Nanobody design against a Flavobacterium GreAB transcription elongation factor

Target sequence, GreAB from an unclassified Flavobacterium: MKPIVKQTDYSIITNIIQSLPYYKKTKEVELMLEELKKAYIIPDDDIKADIIQMYSRFEVEDVDSKKTFTLSITPPEMADFKEKKISIFSPLAVGLFGYGKGMTVEWMLPGGFKKLYIKSVFLQQAVK

Starting nanobody (VHH) sequence: QVQLQESGGGLVQAGGSLRLSCAASERTISIYDMGWFRQGPGKEREFAAAISSDGDGTYYADSVKGRFTISRDNDKNTVYLQMNSLKPDDTAVYYCAALRRTVIDPDGKVSDNNYWGQGTQVTVSS

The two are predicted to dock like this:
Amino acid sequence: MKPIVKQTDYSIITNIIQSLPYYKKTKEVELMLEELKKAYIIPDDDIKADIIQMYSRFEVEDVDSKKTFTLSITPPEMADFKEKKISIFSPLAVGLFGYGKGMTVEWMLPGGFKKLYIKSVFLQQAVK
Amino acid sequence: QVQLQESGGGLVQAGGSLRLSCAASERTISIYDMGWFRQGPGKEREFAAAISSDGDGTYYADSVKGRFTISRDNDKNTVYLQMNSLKPDDTAVYYCAALRRTVIDPDGKVSDNNYWGQGTQVTVSS
Repeated sequence: MKPIVKQTDYSIITNIIQSLPYYKKTKEVELMLEELKKAYIIPDDDIKADIIQMYSRFEVEDVDSKKTFTLSITPPEMADFKEKKISIFSPLAVGLFGYGKGMTVEWMLPGGFKKLYIKSVFLQQAVK
Repeated sequence: QVQLQESGGGLVQAGGSLRLSCAASERTISIYDMGWFRQGPGKEREFAAAISSDGDGTYYADSVKGRFTISRDNDKNTVYLQMNSLKPDDTAVYYCAALRRTVIDPDGKVSDNNYWGQGTQVTVSS
């Protein structure tokens, strides 16, 4: 199953990456580029709100611990841990972006191998 | 694509040691977290060890903690598994993987996106 990414998000993310200085091109940036190369890129009107996108607010459950987290994905400059806004280039965002409600994603995160269940996804508008 | 090739398997007496190597080609593994998995006779494939892309984080299944050590050399594009104090229960095909993610959709259909090696047989005799 390939991640699903709307055209506008694809353009925004690739433009951000293209403008980054070399020292900010982390492994997460490179991994996101690889994910985008394999994604289904679809018209903006075709993507459902229950797919994690830029500015989505979503709830995930760690399957093993049963702990839940509510987070939003933002561009890097808008990330704010107090507001639970994570950068699109955070390890968690790279793993979840383009997947949606009812899916479980398993992969290596800081802190170990994790299984995360996507409980809910809501699309929020960009903050001007 | 990352192409992975394991080596170093074989027959060893219980209590002995083996070192597995996983050489990567076609693409560098420096951005990937890497893992070793194993599949014993009649069993499902199970996690054994993982190492972060920078080498600072290592993670082990409880069944191998204290006996197995994962390491990597990004300059040589290679991952290693040092296996000490081997037991007959460690008999398995060992697979190297460049870790991405596994996705399970709402219908329960599993999509495995990891890059896998071909596997190497380890047999531990009593």

The site spanned a charged helix of the target (Lys27 to Lys38), a stretch from Val94 to Phe113 with exposed strand backbone, and Met1. The binder's CDR1 lay against the helix, CDR2 reached target Lys27 and the region around Met108, and CDR3 ran from target Glu35 along the strand carrying Thr104 and Glu106. Residues are numbered sequentially along each chain, without an antibody scheme.

All structures and binding effects here were computed and, however plausible, remain unmeasured predictions. Each round mutated the best design so far, called the parent.

Round 1. With arginine 101 to alanine and proline 106 to leucine in place, the binder was predicted to fall far short of the parent. In the parent's CDR3, Arg101 formed a salt bridge with target Glu35, hydrogen-bonded to the Val94 backbone and lay against Gly95, Tyr99, Val105 and Trp107. Pro106 touched only target Gly102. The variant could not be placed reliably, and losing the well-connected arginine was the likelier cause.

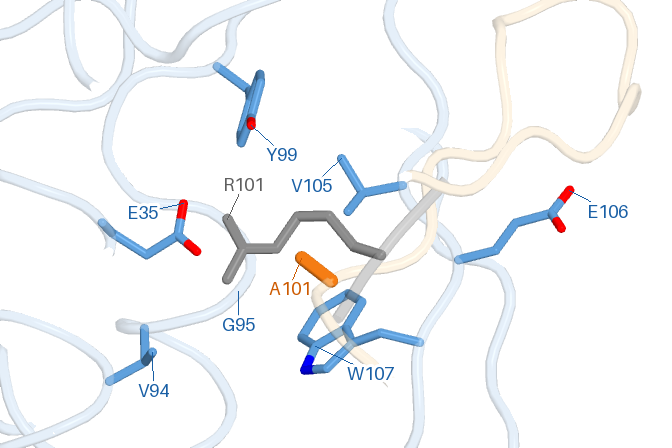
Arginine 101 (gray) to alanine (orange), overlaid on the parent's pose, with target residues including Glu35, Tyr99 and Trp107 in blue. The close-ups each come from a single predicted structure, whose polar contacts are dashed; some don't hold up in repeat predictions, and the text doesn't count them.

Round 2. After arginine 100 to tyrosine and aspartate 105 to glutamate, the modelled interface was plausibly as stable as before. Tyr100 replaced a salt bridge to target Glu35 with a hydrogen bond and packing, and removed a positive charge beside target Lys38, so loss and relief may have cancelled. Glu105 rested on target Met1 as the aspartate had. The parent was kept.

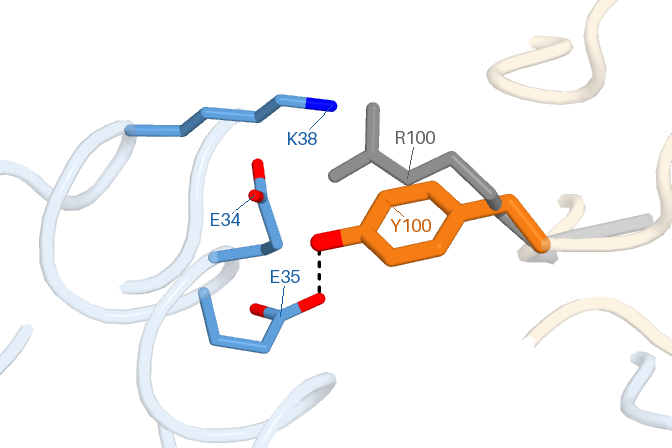
Arginine 100 to tyrosine, beside target Glu34, Glu35 and Lys38.

Round 3. Relative to the parent, arginine 100 to phenylalanine and isoleucine 104 to valine seemed to leave predicted complex formation unaffected. Phe100 traded the salt bridge for packing against target Leu31 and Glu35. Val104 lost some contact with target Thr104 but kept the hydrogen bond between their backbones, suggesting that the main chain mattered most there. The parent stayed.

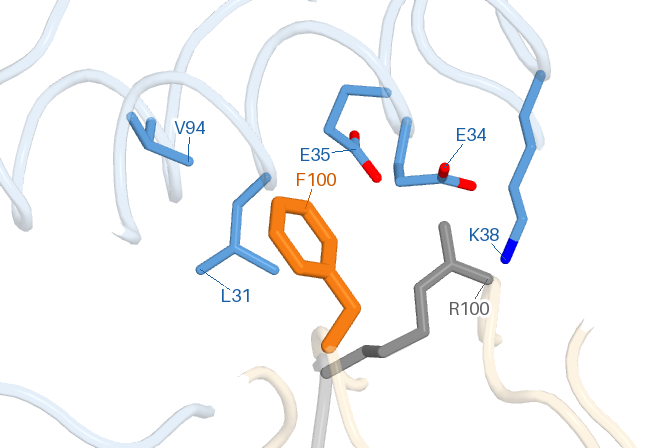
Arginine 100 to phenylalanine, near target Leu31, Glu35 and Lys38.

Round 4. When tyrosine 59 to methionine and isoleucine 104 to leucine were introduced, binding was predicted to weaken. Tyr59 in CDR2 had lain against target Met108, Gly111 and Gly112. A flexible methionine may cover glycines less well than a flat ring, and leucine favors strands less than isoleucine does, but no dependable pose emerged to support either explanation.

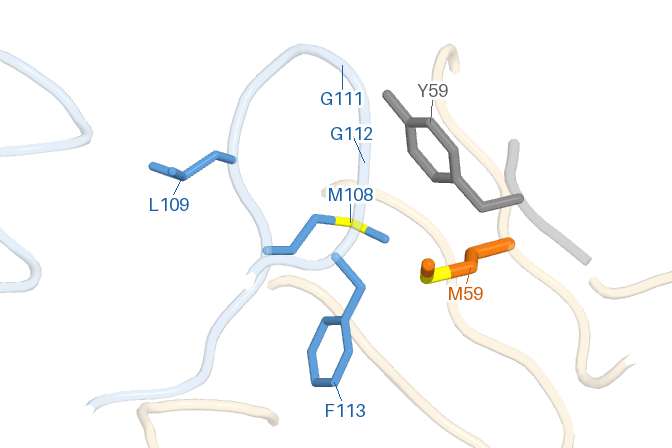
Tyrosine 59 to methionine, by target Met108, Gly111 and Gly112.

Round 5. With serine 30 to arginine and leucine 99 to isoleucine, the binder outperformed the parent in the prediction. Neither original residue had held a steady contact. Ile99 now packed against target Phe113, joined by framework Phe47, while Arg30 only grazed target Glu30. Binder Arg27 gained a salt bridge to Glu30, although Tyr32 let go of target Glu34. The new hydrophobic cluster plausibly helped, and both mutations were carried forward.

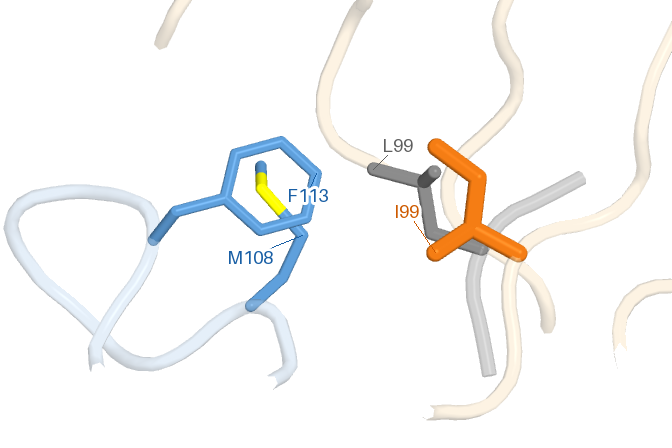
Leucine 99 to isoleucine, with target Met108 and Phe113.

Round 6. After arginine 101 to valine and serine 111 to leucine, the interface was predicted to be far less stable. Valine had neither the reach nor the polar groups to replace Arg101's bonds to target Glu35 and the backbone of Val94 and Gly95. Ser111 had merely touched target Met1. That contrast pointed to position 101, though the variant's placement was uncertain.

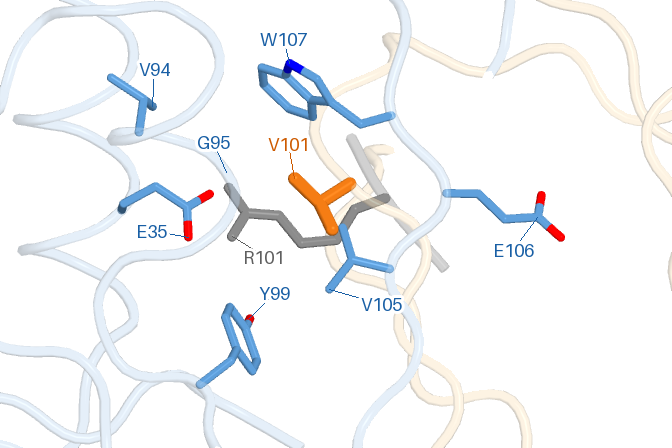
Arginine 101 to valine, among target Glu35, Val94, Gly95 and Tyr99.

Round 7. Compared with the parent, arginine 100 to valine and arginine 101 to alanine seemed to strongly disfavor modelled complex formation. Both arginines had paired with target Glu35, and two small nonpolar side chains offered that carboxylate nothing. No convincing bound arrangement was found, consistent with the loss of a central anchor.

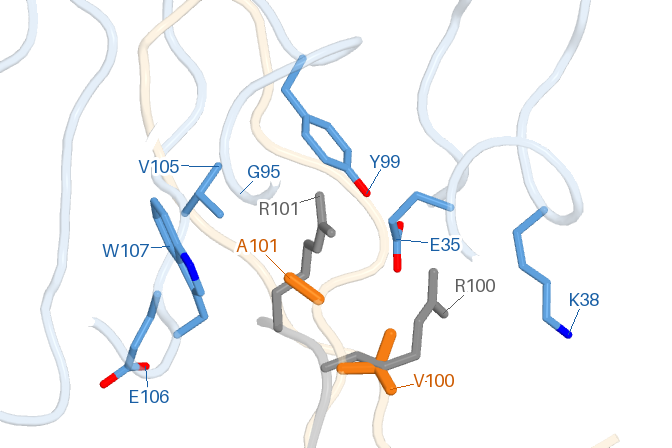
Arginine 100 to valine and arginine 101 to alanine, overlaid on the parent's pose near target Glu35, Lys38 and Tyr99.

Round 8. With isoleucine 31 to glutamate and arginine 100 to alanine introduced, binding was expected to weaken greatly. Ile31 in CDR1 had sat against target Glu30 and Leu31. A carboxylate there would probably be repelled by target Glu30 and Glu34, while Ala100 gave up a salt bridge to Glu35. The variant had no reliable pose, and the two effects could not be separated.

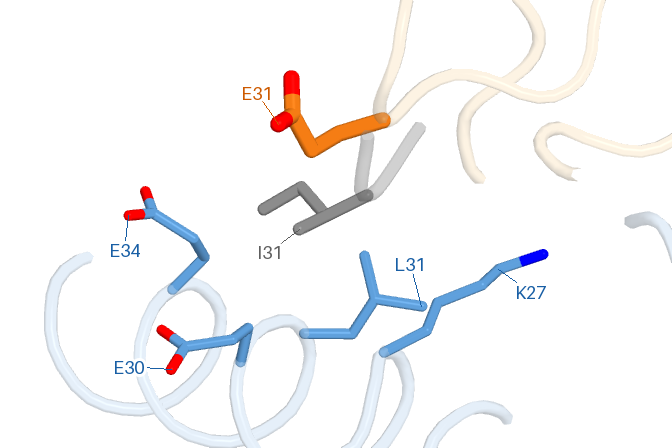
Isoleucine 31 to glutamate, by target Lys27, Glu30, Leu31 and Glu34.

Round 9. Carrying aspartate 33 to tyrosine and isoleucine 104 to valine, the binder was predicted to outperform the parent. Tyr33 gave up the salt bridge to target Lys27 but kept contact with Met108, a good partner for an aromatic ring. Val104 retained its backbone bond. Binder Arg30 gained a salt bridge to target Glu30, and Tyr59 and Arg101 gained hydrogen bonds to the target's Pro110 backbone and Tyr99, respectively. Since Val104 had been part of a neutral pair in round 3, Tyr33 seemed the likelier contributor. Both were carried forward.

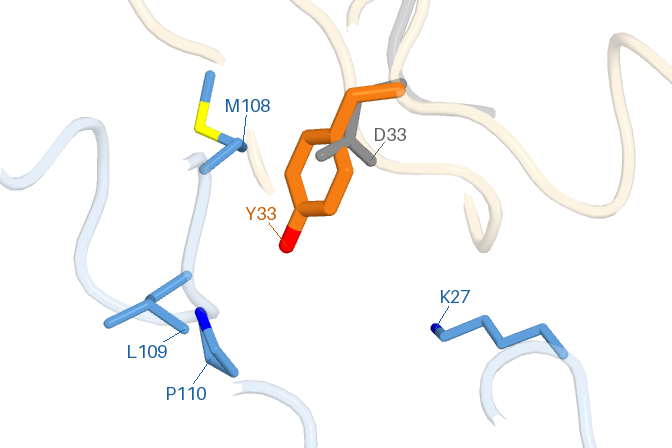
Aspartate 33 to tyrosine, near target Lys27, Met108 and Pro110.

Round 10. Following arginine 101 to tryptophan and tyrosine 115 to tryptophan, the computed interface was plausibly less stable. Trp101 still contacted target Tyr99, Val105 and Trp107, but lost the Glu35 salt bridge and the bonds to the Val94 and Gly95 backbone. Trp115 lay against target Lys38 as the tyrosine had, while binder Arg27 lost its bridge to Glu34. Bulk apparently replaced only part of what Arg101 supplied.

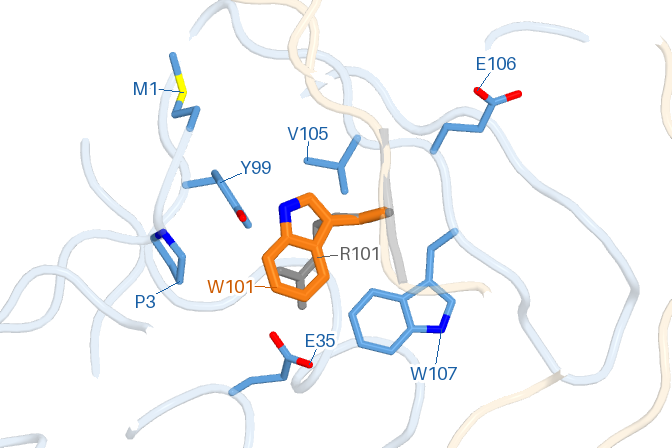
Arginine 101 to tryptophan, among target Glu35, Tyr99, Val105 and Trp107.

Round 11. Relative to the parent, arginine 27 to phenylalanine and tyrosine 33 to aspartate appeared to disfavor complex formation in the model. Arg27 had bridged to target Glu30 and Glu34, whereas Phe27 found no lasting partner. The restored Asp33 touched target Met108 without recovering its bridge to Lys27. Either the lost charge pairing or the lost ring could have been responsible.

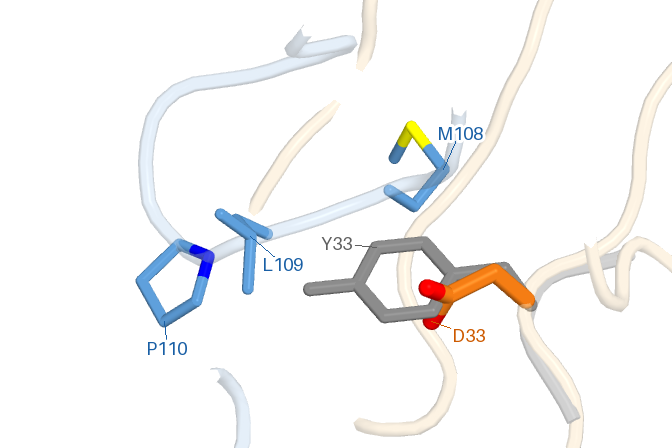
Tyrosine 33 to aspartate, beside target Met108, Leu109 and Pro110.

Round 12. When tyrosine 59 to serine and aspartate 105 to alanine were introduced, predicted binding weakened. Ser59 only brushed target Phe113, losing the ring's packing against Met108 and Gly112 and the hydrogen bond to the Pro110 backbone. Serine was presumably too short to put its hydroxyl in the same place. Ala105 also kept only glancing contact with target Met1.

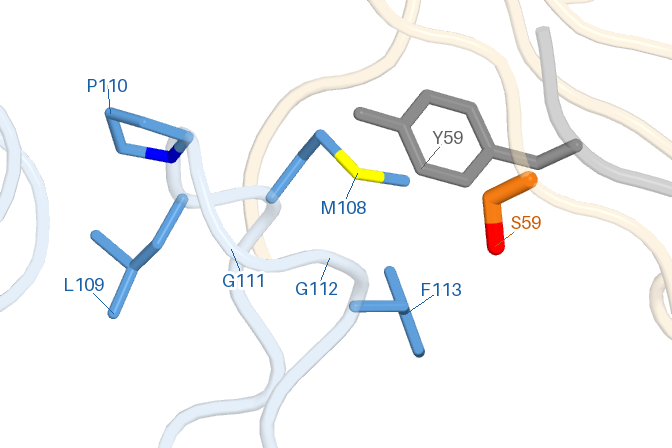
Tyrosine 59 to serine, along target Met108 through Phe113.

Round 13. With arginine 101 to leucine and proline 106 to leucine in place, the binder was computed to underperform the parent by a wide margin. Leu101 could offer hydrophobic surface to target Val105 and Trp107, but none of arginine's polar bonds. The variant could not be positioned with confidence. As in round 1, replacing Pro106 beside target Gly102 may have added to the loss.

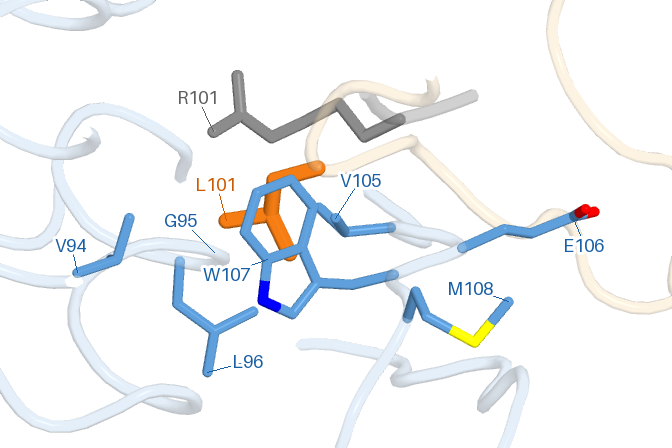
Arginine 101 to leucine, overlaid on the parent's pose by target Val94, Val105 and Trp107.

Round 14. After proline 106 to tyrosine and serine 111 to tryptophan, the modelled interface seemed about as stable as before. Tyr106 kept the contact with target Gly102 and added Met103, while Trp111 lay against target Met1 as serine had. These positions apparently had room for large rings but gained little from them, and the parent was retained.

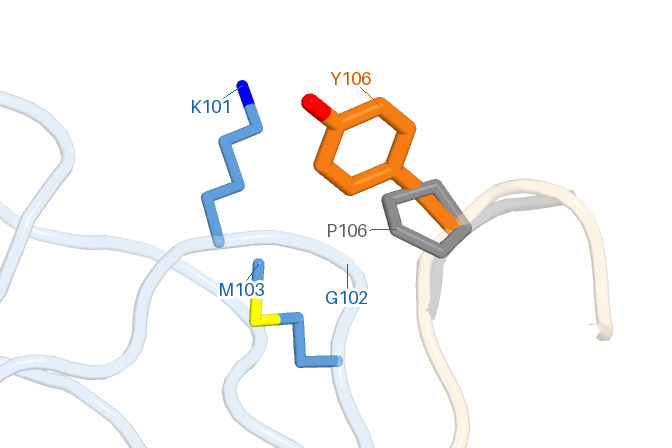
Proline 106 to tyrosine, next to target Lys101, Gly102 and Met103.

Round 15. Against the parent, tyrosine 33 to phenylalanine and proline 106 to tyrosine were predicted to disfavor complex formation. Phe33 still met target Met108. Position 106 shifted from target Gly102 to Met103, and binder Val103 and Asp105 lost their respective contacts with target Met103 and Met1. Tyr106 had been tolerated in round 14, casting suspicion on the missing hydroxyl at position 33, but no contact of that hydroxyl explained the result.

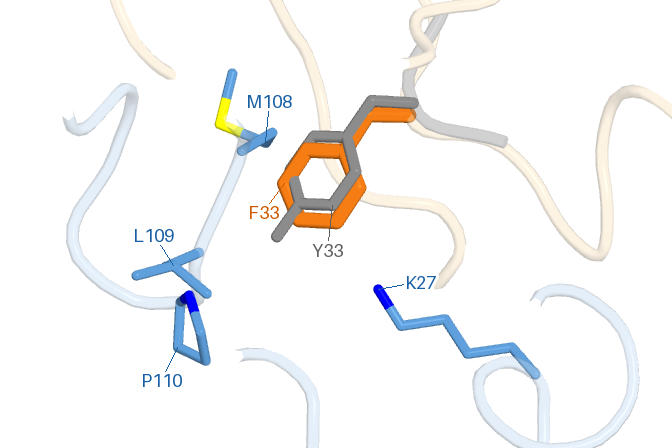
Tyrosine 33 to phenylalanine, near target Lys27, Met108 and Pro110.

Round 16. Introducing valine 103 to threonine and tyrosine 115 to valine was expected to weaken binding. The more polar Thr103 stayed against target Tyr99 but left Met103, and Val115 no longer reached target Lys38. Binder Arg27 and Arg100 also lost salt bridges to Glu34 and Glu35, suggesting a looser fit along both the target's strand and its helix.

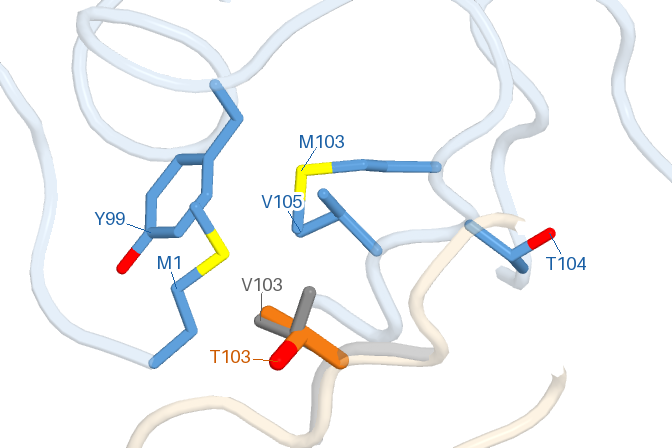
Valine 103 to threonine, by target Met1, Tyr99 and Met103.

Round 17. With tyrosine 33 to phenylalanine and valine 104 to proline, the binder fell far below the parent in the prediction. Proline lacks an amide hydrogen and fits poorly in strands, so it probably disrupted the backbone pairing with target Thr104, although no trustworthy pose showed this. Phe33 had accompanied a smaller loss in round 15, which also implicated the proline.

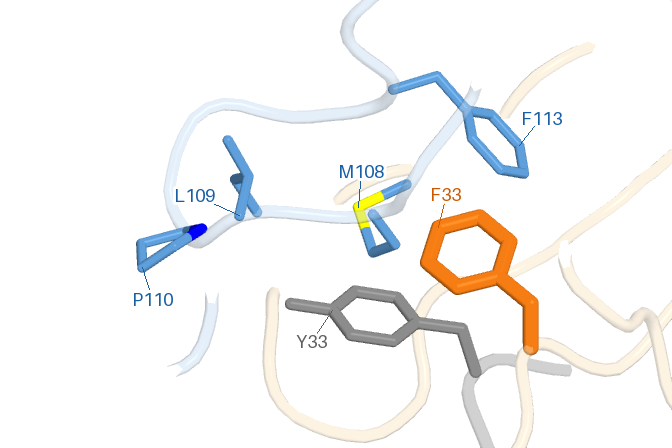
Tyrosine 33 to phenylalanine, with target Met108, Pro110 and Phe113.

Round 18. After arginine 30 to lysine and asparagine 113 to glutamine, the computed interface was plausibly more stable. Gln113, one methylene longer, kept the hydrogen bond to the target's Met1 backbone and added one to Tyr99. Lys30 lost the salt bridge to target Glu30 and only skimmed the helix. Binder Arg27 gained packing against target Glu34, while Arg101 lost its bond to Val94. Glutamine's reach was the more evident gain, though it was not tested alone. Both mutations were kept.

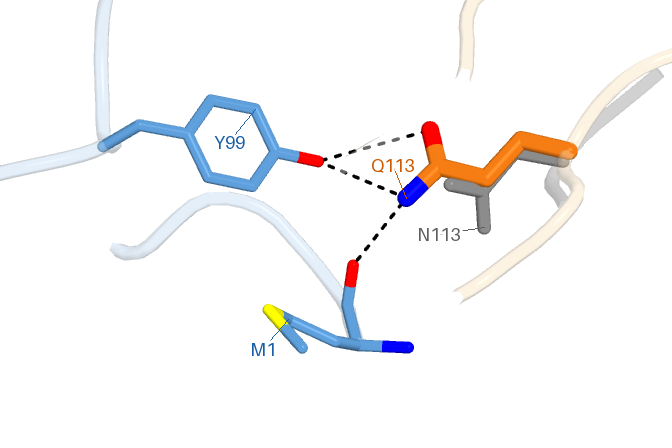
Asparagine 113 to glutamine, with target Met1 and Tyr99.

The round 18 design was the best overall, with a confidently modelled interface and far better predicted binding than the starting nanobody. It differed from the start by Lys30, Tyr33, Ile99, Val104 and Gln113.

Final sequence: QVQLQESGGGLVQAGGSLRLSCAASERTIKIYYMGWFRQGPGKEREFAAAISSDGDGTYYADSVKGRFTISRDNDKNTVYLQMNSLKPDDTAVYYCAAIRRTVVDPDGKVSDQNYWGQGTQVTVSS

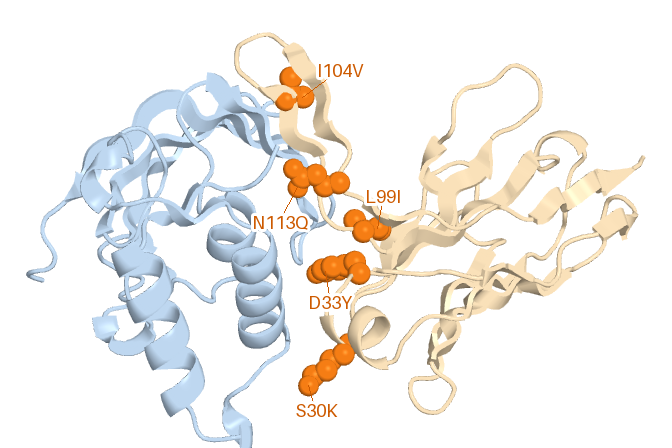
The final complex, with the target pale blue, the binder pale orange and side chains that differ from the start as orange spheres.

Above all, the predictions favored arginine at binder position 101, pairing with target Glu35 while packing against Tyr99, Val105 and Trp107. Every variant that replaced it did worse, though each carried a second mutation. They also favored a CDR3 backbone free to pair with target Glu106 and Thr104 through positions 102 and 104, with valine at 103 and valine or isoleucine at 104. Around target Met108 to Phe113, the preferred binder surface had tyrosines at 33 and 59 and hydrophobic residues at 47 and 99. Arg27 suited the helix's glutamates, and Gln113 could reach both target Met1 and Tyr99.

Binder positions 100, 106 and 111 accepted aromatic rings in some combinations, without benefit. The predictions argued against small or aliphatic residues at 101, proline at 104, an acidic residue at 31, and giving up the charge at 27 or the tyrosines at 33 and 59.